# Reading a minibinder's interface with a Klebsiella immunity protein

The surface this binder covers spans strands, helices and loops of a contact-dependent growth inhibition system immunity protein from Klebsiella spallanzanii, mixing hydrophobic side chains with polar and charged ones. The binder has 73 residues. Every structure and outcome here is computed, and none is measured in a lab.

Target sequence: MKNIHLTQGDNASVSFNGDLYSIVTLSGCRILINDYESYCSILNADSSDFDLGSAVCVALDNSKIVNPEENCFFDRDRVGIHYKKWVANIMQKYSYKTKKVMFKKMNLCNIRRVNGVITIEPMCHDKLESWSGDRISESDYVIIPDTVSYEDVGAALRLAFARCKSRV

Starting binder: MELSEKISEFFKEMYEEFKDNELMAKLLKKIEDILEGDGAEDLGRLTFKDERYLSDPEKKFKKEFFKIFFKSE

Computed backbone of the complex, before any changes:
């Protein structure tokens, strides 16, 4: 029932490890996972606020509500193939020797666009390859109107990354 | 072994919590299946819709899922 997801909005995941930003659409049905096929962009750390904001907005535009009964989106083999490709592509492009080097300093922000508002939620890096909202309060969120420029979105994103936490 | 038992117990509890919500029960089966495959670590970036709009069973799933799979201590 798509109406029970009216509060889901459009979602994207942004990862930053000091060398790169990974910007990926988030899709699903109440629970959201990476949707690499809809949009995935890898940008260098020195990318402009405009380029970051533009990529974020494209990722948000591609966010989908997915019925798990009618789609292979949540199939374990599909998820496995896409995750391994994402890791391998980044490791090759940036010449990382191990996943540890890639993920060690990686922070995550989740972005939601719903009801005229973009909310950027900094996350806490809990284990090498996982992040949660632990130690993050709503006062840490960066909240902007969805009518702002791409440059303003990019600047907001950088501000949110400064608020990320880590146990790694 | 130990983690696998925690996973099984977690999903058994969640299926009971969502027994009257067929869509969520089916979604939970998909998530459990992903956790048994080569892409389990992709769920380290798993997120939920805005917590303010989650039902009490969904909030419980979110809270306990991260404790079981991604708790650092």
């Amino acid at each position: 029932m798509k109406n029970i997801h009216l509060t889901q909005g459009d979602n994207a995941s942004v990862s930053f490890n000091g060398d790169l930003y990974s910007i990926v659409t988030l899709s699903g049905c109440r629970i959201l996972i990476n949707d690499y096929e809809s949009y995935c962009s890898i940008l260098n750390a020195d990318s402009s606020d405009f380029d970051l904001g533009s990529a974020v907005c494209v990722a948000l535009d591609n966010s989908k509500i997915v019925n798990p009964e009618e789609n292979c989106f949540f199939d374990r083999d599909r998820v496995g193939i896409h995750y391994k490709k994402w890791v391998a592509n980044i490791m090759q492009k940036y010449s990382y020797k191990t996943k540890k080097v890639m993920f060690k300093k990686m922070n995550l922000c989740n972005i939601r666009r719903v009801n005229g508002v973009i909310t950027i939620e900094p996350m806490c890096h809990d284990k090498l390859e996982s992040w949660s909202g632990d130690r993050i309060s709503e006062s840490d969120y960066v909240i902007i109107p969805d009518t702002v420029s791409y440059e303003d979105v990019g600047a907001a994103l950088r501000l949110a990354f400064a608020r990320c936490k880590s146990r790694v | 072994m130990e983690l696998s038992e925690k996973i099984s117990e977690f999903f058994k509890e969640m299926y009971e919590e969502f027994k009257d919500n067929e869509l969520m029960a089916k979604l939970l089966k998909k998530i459990e299946d992903i956790l048994e495959g080569d892409g389990a670590e992709d769920l380290g970036r798993l997120t939920f819709k805005d917590e303010r709009y989650l039902s009490d069973p969904e909030k419980k799933f979110k809270k306990e899922f991260f404790k079981i799979f991604f708790k650092s201590e």

Each mutant is made from the incumbent, the best design so far, and compared with it. Changes are always to the binder.

## Helix 2, helix 3 and the neighbouring loops

Had the binder carried L23->E, would it have held the target more firmly?

Prediction: Yes, more firmly. In helix 2, L23 packs against target C29 and P68, whereas glutamate only grazes target M1 and R30. Binder M24 gains contact with target I31. An acid may suit the positive charge nearby, though these contacts hardly explain the gain. This mutant becomes the incumbent.

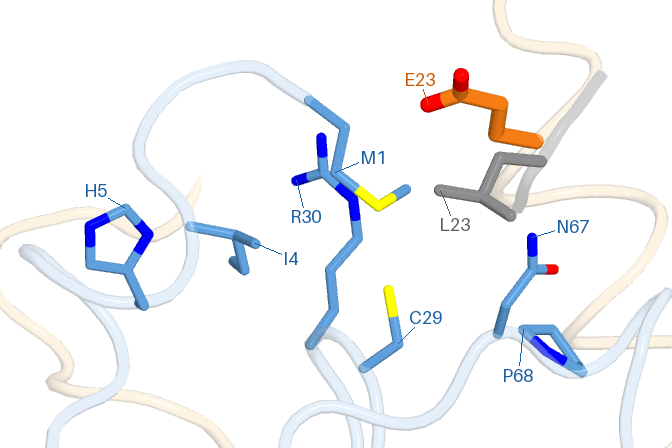
L23->E near target M1, C29, R30 and P68, with the old side chain gray, the new one orange and target residues blue. In every panel, a dashed line is a polar contact in that particular model; some don't hold up in repeat predictions, and the text doesn't count them.

Would D33->E + E58->G bind more weakly than the incumbent, or more strongly?

Prediction: Far more weakly, most likely. D33 in helix 2 lies against target R76, and E58 in helix 4 forms a salt bridge with target R30. The mutant has no reliable modelled placement. Glycine removes a charge and can destabilize a helix, but either change could be responsible.

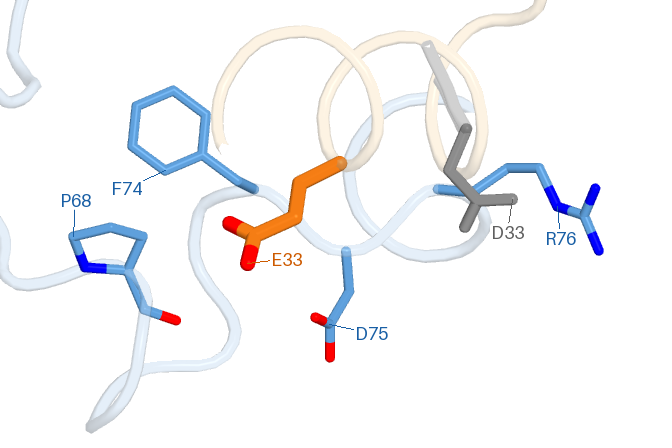
D33->E near target F74, D75 and R76, with the mutant laid onto the earlier design's pose.

Does F48->I + D50->S give the target a stronger partner?

Prediction: No, a much weaker one. In the loop after helix 3, F48 rests on target I31 and hydrogen-bonds through the backbone to target R112, which D50 also touches. The mutant finds no convincing pose. Losing the ring, the acid beside an arginine, or both may be the cause.

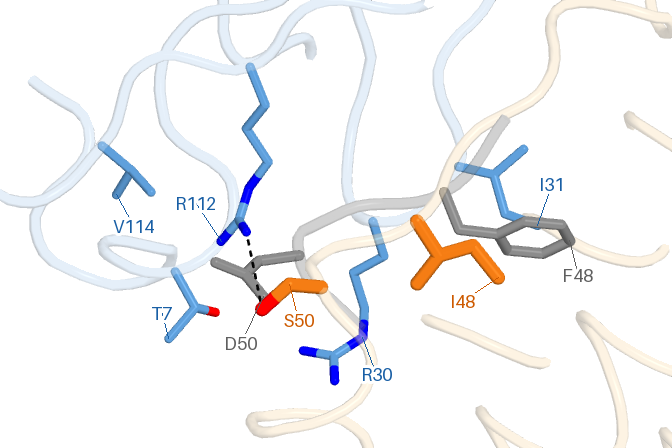
F48->I + D50->S near target I31 and R112.

With N21->D + R45->N, would the binder grip more firmly?

Prediction: Yes, far more firmly. Loop residue N21 has no steady contact, while aspartate makes a salt bridge with target R30. In helix 3, R45 reaches target Y36, W86, L108 and W131; the shorter asparagine keeps L108 and hydrogen-bonds to target S13 and N34. The new charge pair and the compact polar fit could each help. Both changes carry forward.

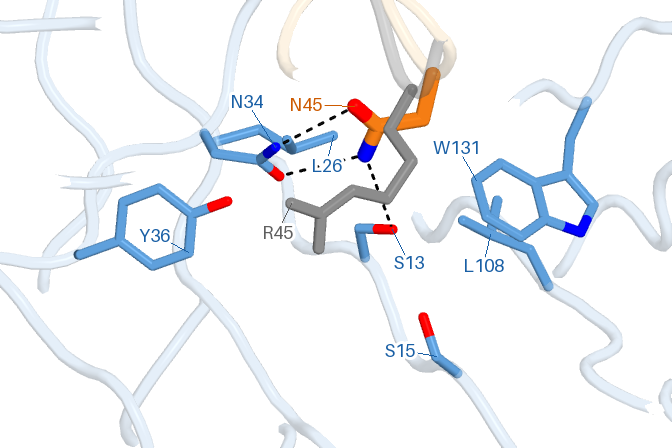
R45->N among target S13, N34, Y36, L108 and W131.

## Helix 4 and the loop before it

Would F66->L weaken binding or strengthen it?

Prediction: Weaken it, most likely. Both side chains pack from helix 4 against target S132, so the contacts leave the loss unexplained. A flat ring may fill the space better than leucine.

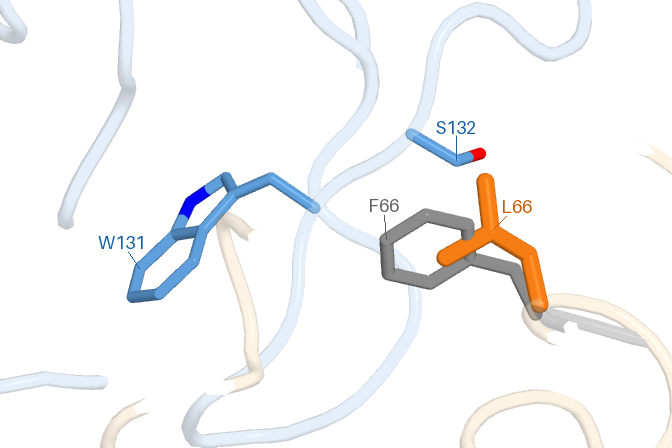
F66->L beside target W131 and S132.

Does F61->I make a stronger partner than the incumbent?

Prediction: No, a far weaker one. F61 in helix 4 leans on target I31, and with isoleucine the binder cannot be placed with confidence. Hydrophobicity alone seems insufficient: the ring's size and shape may support the interface or the binder's own fold.

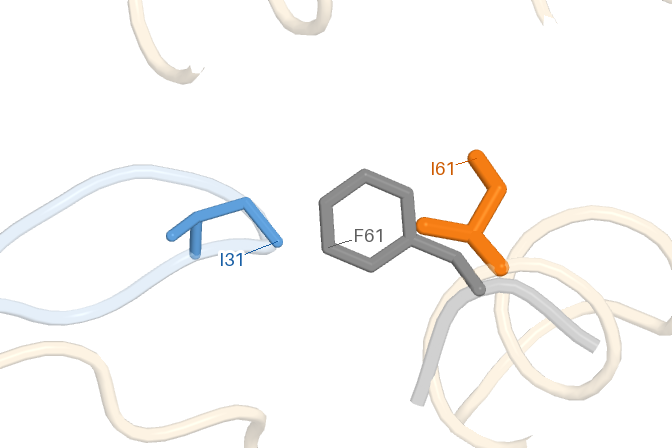
F61->I beside target I31.

Had the loop carried F48->W, would the hold be firmer?

Prediction: No, about as firm. Tryptophan keeps phenylalanine's packing on target I31 and also reaches target R30. There appears to be room for a larger ring, with no reward for it. F48 stays.

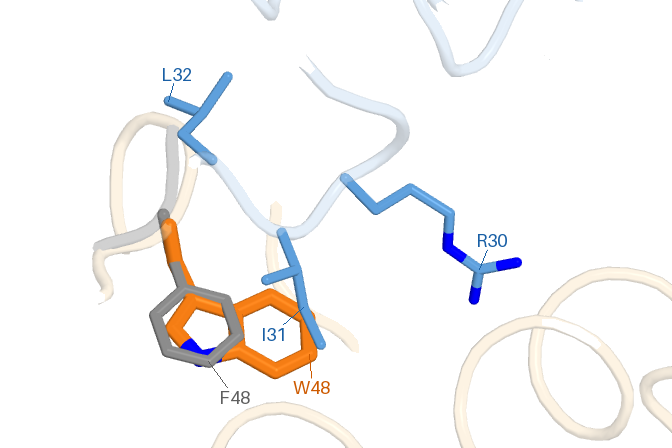
F48->W near target R30, I31 and L32.

Would Y53->D + F70->V bind more weakly or more strongly?

Prediction: Probably neither; roughly equally. Loop position 53 touches target T7 with either residue. In helix 4, valine extends the packing from target S130 to W131 and S132 but lacks F70's backbone hydrogen bond to S130. Binder T47 and K49 each lose a contact too, so gains and losses may cancel. Neither change is kept.

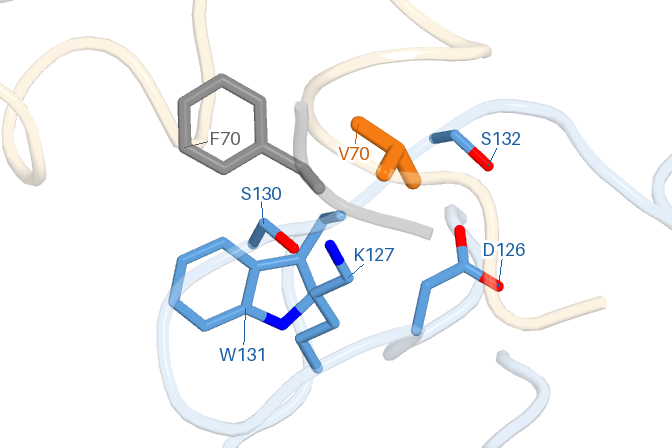
F70->V near target S130, W131 and S132.

## Helix 3 and its flanking helices

Is D42->Q + E58->G a stronger partner for the target?

Prediction: No, a much weaker one. D42 in helix 3 hydrogen-bonds to target N34 and Y36; glutamine loses both bonds, keeping only the packing on target V79 and Y83. Glycine gives up the salt bridge to target R30, and binder N45 loses its bond to target N34. Two polar anchors go together, so their shares are unclear.

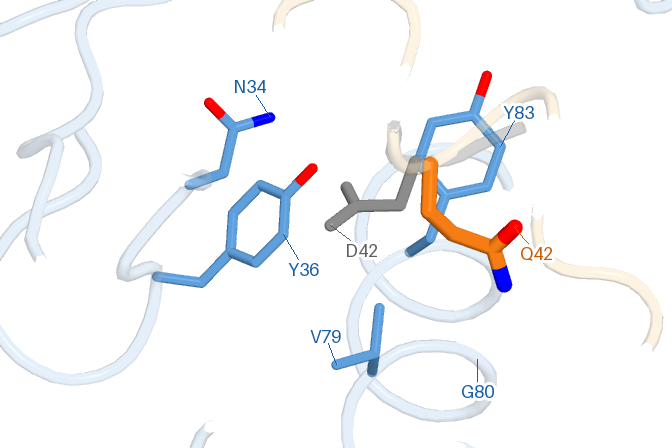
D42->Q among target N34, Y36, V79 and Y83.

With D42->N alone, would the binder hold on more firmly?

Prediction: No, less firmly. Asparagine is nearly aspartate's size, yet it also loses the bonds to target N34 and Y36, touching only target Y83. Since both amides miss these bonds, the site probably needs a carboxylate, with two oxygens accepting hydrogen bonds.

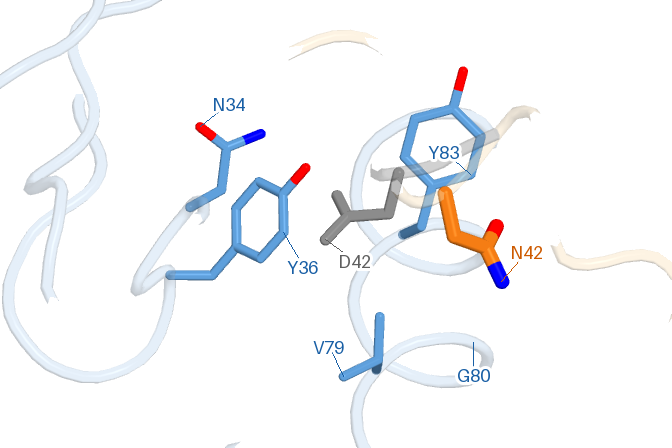
D42->N among target N34, Y36, V79 and Y83.

Would L27->M loosen or tighten binding?

Prediction: Probably neither. From helix 2, leucine packs on target I31 and F74. Flexible methionine adds target C29 and P68, while binder I31 loses touch with target F74. The patch seems to accept either hydrophobic side chain, and L27 stays.

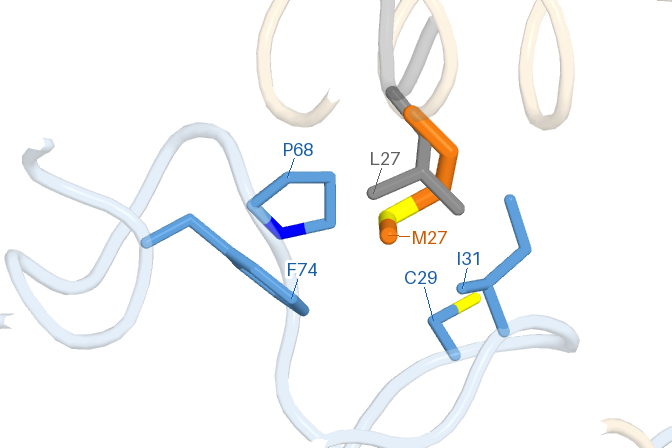
L27->M against target C29, I31, P68 and F74.

Does E23->A + E36->Q offer the target a stronger partner?

Prediction: No, an equivalent one. E23 in the incumbent hydrogen-bonds to target H5, packs on C29 and pairs with R30; alanine merely brushes that arginine. Position 36, also in helix 2, scarcely meets target R76 either way. Surprisingly, the lost bonds carry no clear cost, perhaps because binder M24, L27 and K30 gain packing. Neither change carries forward.

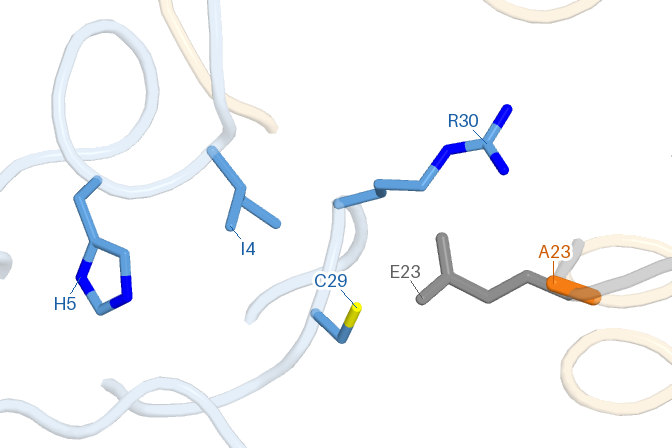
E23->A near target H5, C29 and R30.

Had the binder carried K26->R + F66->Y, would its grip be firmer?

Prediction: No, about the same. In helix 2, arginine preserves lysine's salt bridge with target E69, and tyrosine packs on target S132 as phenylalanine does. Charge and ring both survive, which plausibly explains the tie. The incumbent stands.

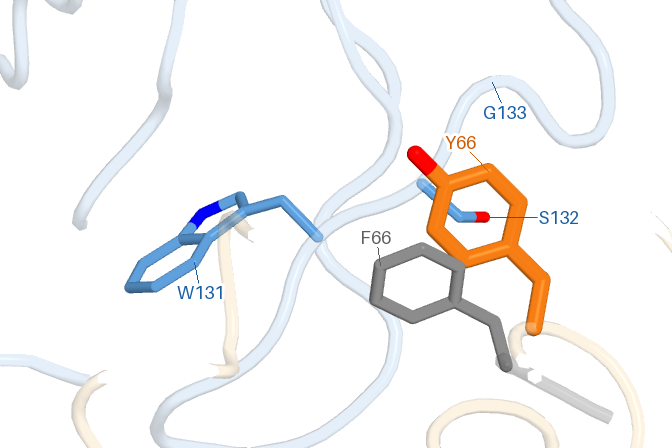
F66->Y beside target W131, S132 and G133.

## The tail and the contacts of helices 2 and 4

Would E58->Q + K71->Q bind more weakly or more strongly?

Prediction: Far more weakly, most likely. Q58 has no steady contact in place of the salt bridge to target R30. In the tail, K71 only skims target D126 and K127, and glutamine skims K127. The lost bridge is the likelier cause, though it is not tested alone.

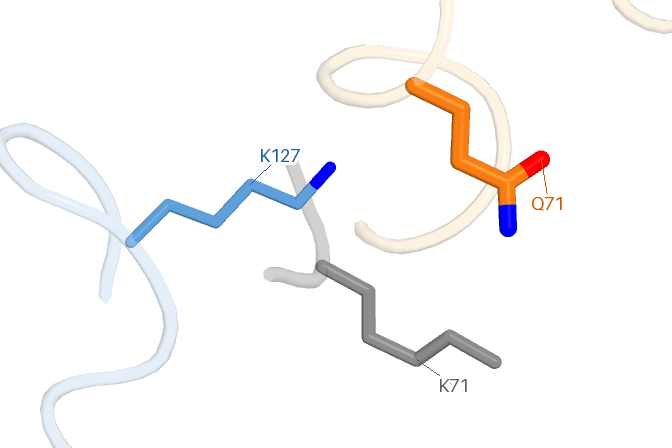
K71->Q near target K127, with the old binder laid onto the new pose.

Does F70->I + S72->Q give the target a stronger partner?

Prediction: Yes, a stronger one. Isoleucine spreads across target S130, W131 and S132 as valine does, but retains the backbone bond to S130. Q72 keeps serine's hydrogen bond to the backbone of target D126 and adds packing on D126 and R167. Binder F69 gains a backbone bond to target K127. The tail seems better seated, though neither change can be credited alone. Both join the incumbent.

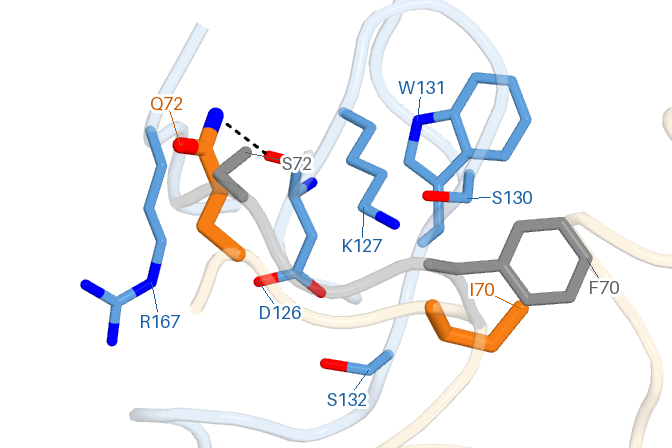
F70->I + S72->Q along target D126, K127, S130, W131, S132 and R167.

With D21->P + I31->A, would the hold be firmer?

Prediction: No, far less firm. D21 pairs with target R30, and binder I31 in helix 2 packs on target I31 and F74. No dependable pose emerges for the mutant. Proline removes the charge and constrains the loop, while alanine probably leaves a hydrophobic gap; either could be costly.

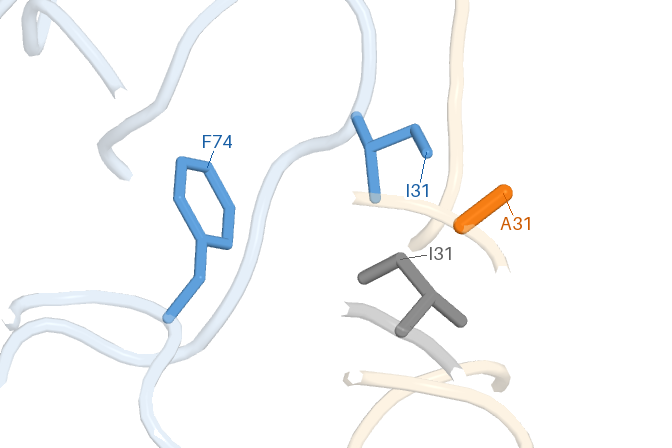
Binder I31->A beside target I31 and F74.

Would E36->Q + E58->W weaken binding or strengthen it?

Prediction: Weaken it greatly, most likely. Position 36 still just grazes target R76, and bulky tryptophan finds no lasting contact to replace the bridge to target R30. Because E36->Q appears in an earlier tie, suspicion falls on the loss of E58.

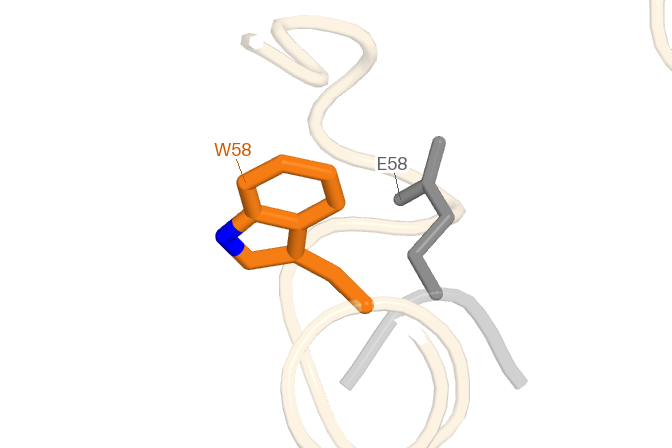
E58->W with the old binder laid onto the new pose and no target residue close enough to draw.

Is E23->Q + Q72->H a stronger partner than the incumbent?

Prediction: No, a weaker one. Q23 keeps the packing on target C29 but loses salt bridges to target K2 and R30 and the bond to H5. Histidine trades Q72's hold on target D126 and R167 for contact with K127. Alanine at 23 is tolerated in an earlier pair, so the lost charge may not be the explanation.

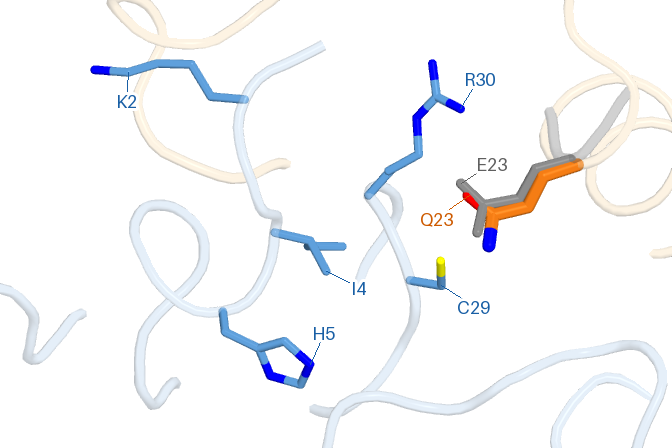
E23->Q near target K2, H5, C29 and R30.

## The whole interface

The best design carries N21->D + L23->E + R45->N + F70->I + S72->Q. It is predicted to bind far more strongly than the start, with a confidently modelled interface.

Final binder: MELSEKISEFFKEMYEEFKDDEEMAKLLKKIEDILEGDGAEDLGNLTFKDERYLSDPEKKFKKEFFKIFIKQE

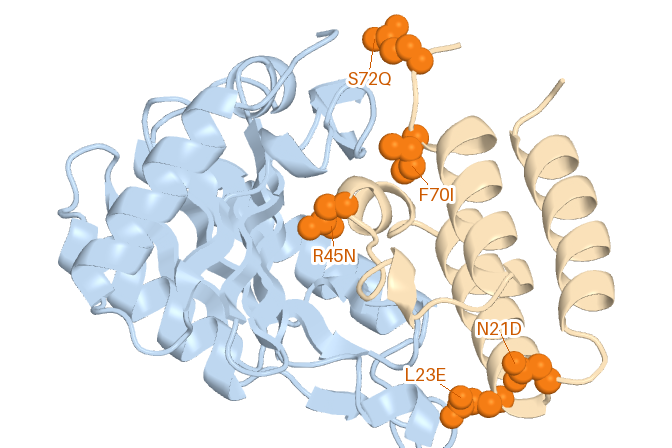
The final complex, with the target pale blue, the binder pale orange and side chains that differ from the start as orange spheres.

The predictions favor acids around target R30, at binder positions 21, 23 and 58. Every mutant replacing E58 is predicted to be far weaker, though each has a second change; E23 looks more dispensable. In helix 3 they favor short polar side chains: D42 for target N34 and Y36, and N45, tested only alongside D21, for target S13 and N34.

Over target I31 and F74 they favor hydrophobic cover: leucine or methionine at 27, isoleucine at 31, phenylalanine or tryptophan at 48, and phenylalanine at 61. Toward the tail, they favor a ring at 66 and I70 together with Q72.

They argue against amides at 42, aliphatic replacements for the rings at 61 and 66, and giving up the charge at 58. Extra contacts alone, as with W48 or M27, bring no predicted gain.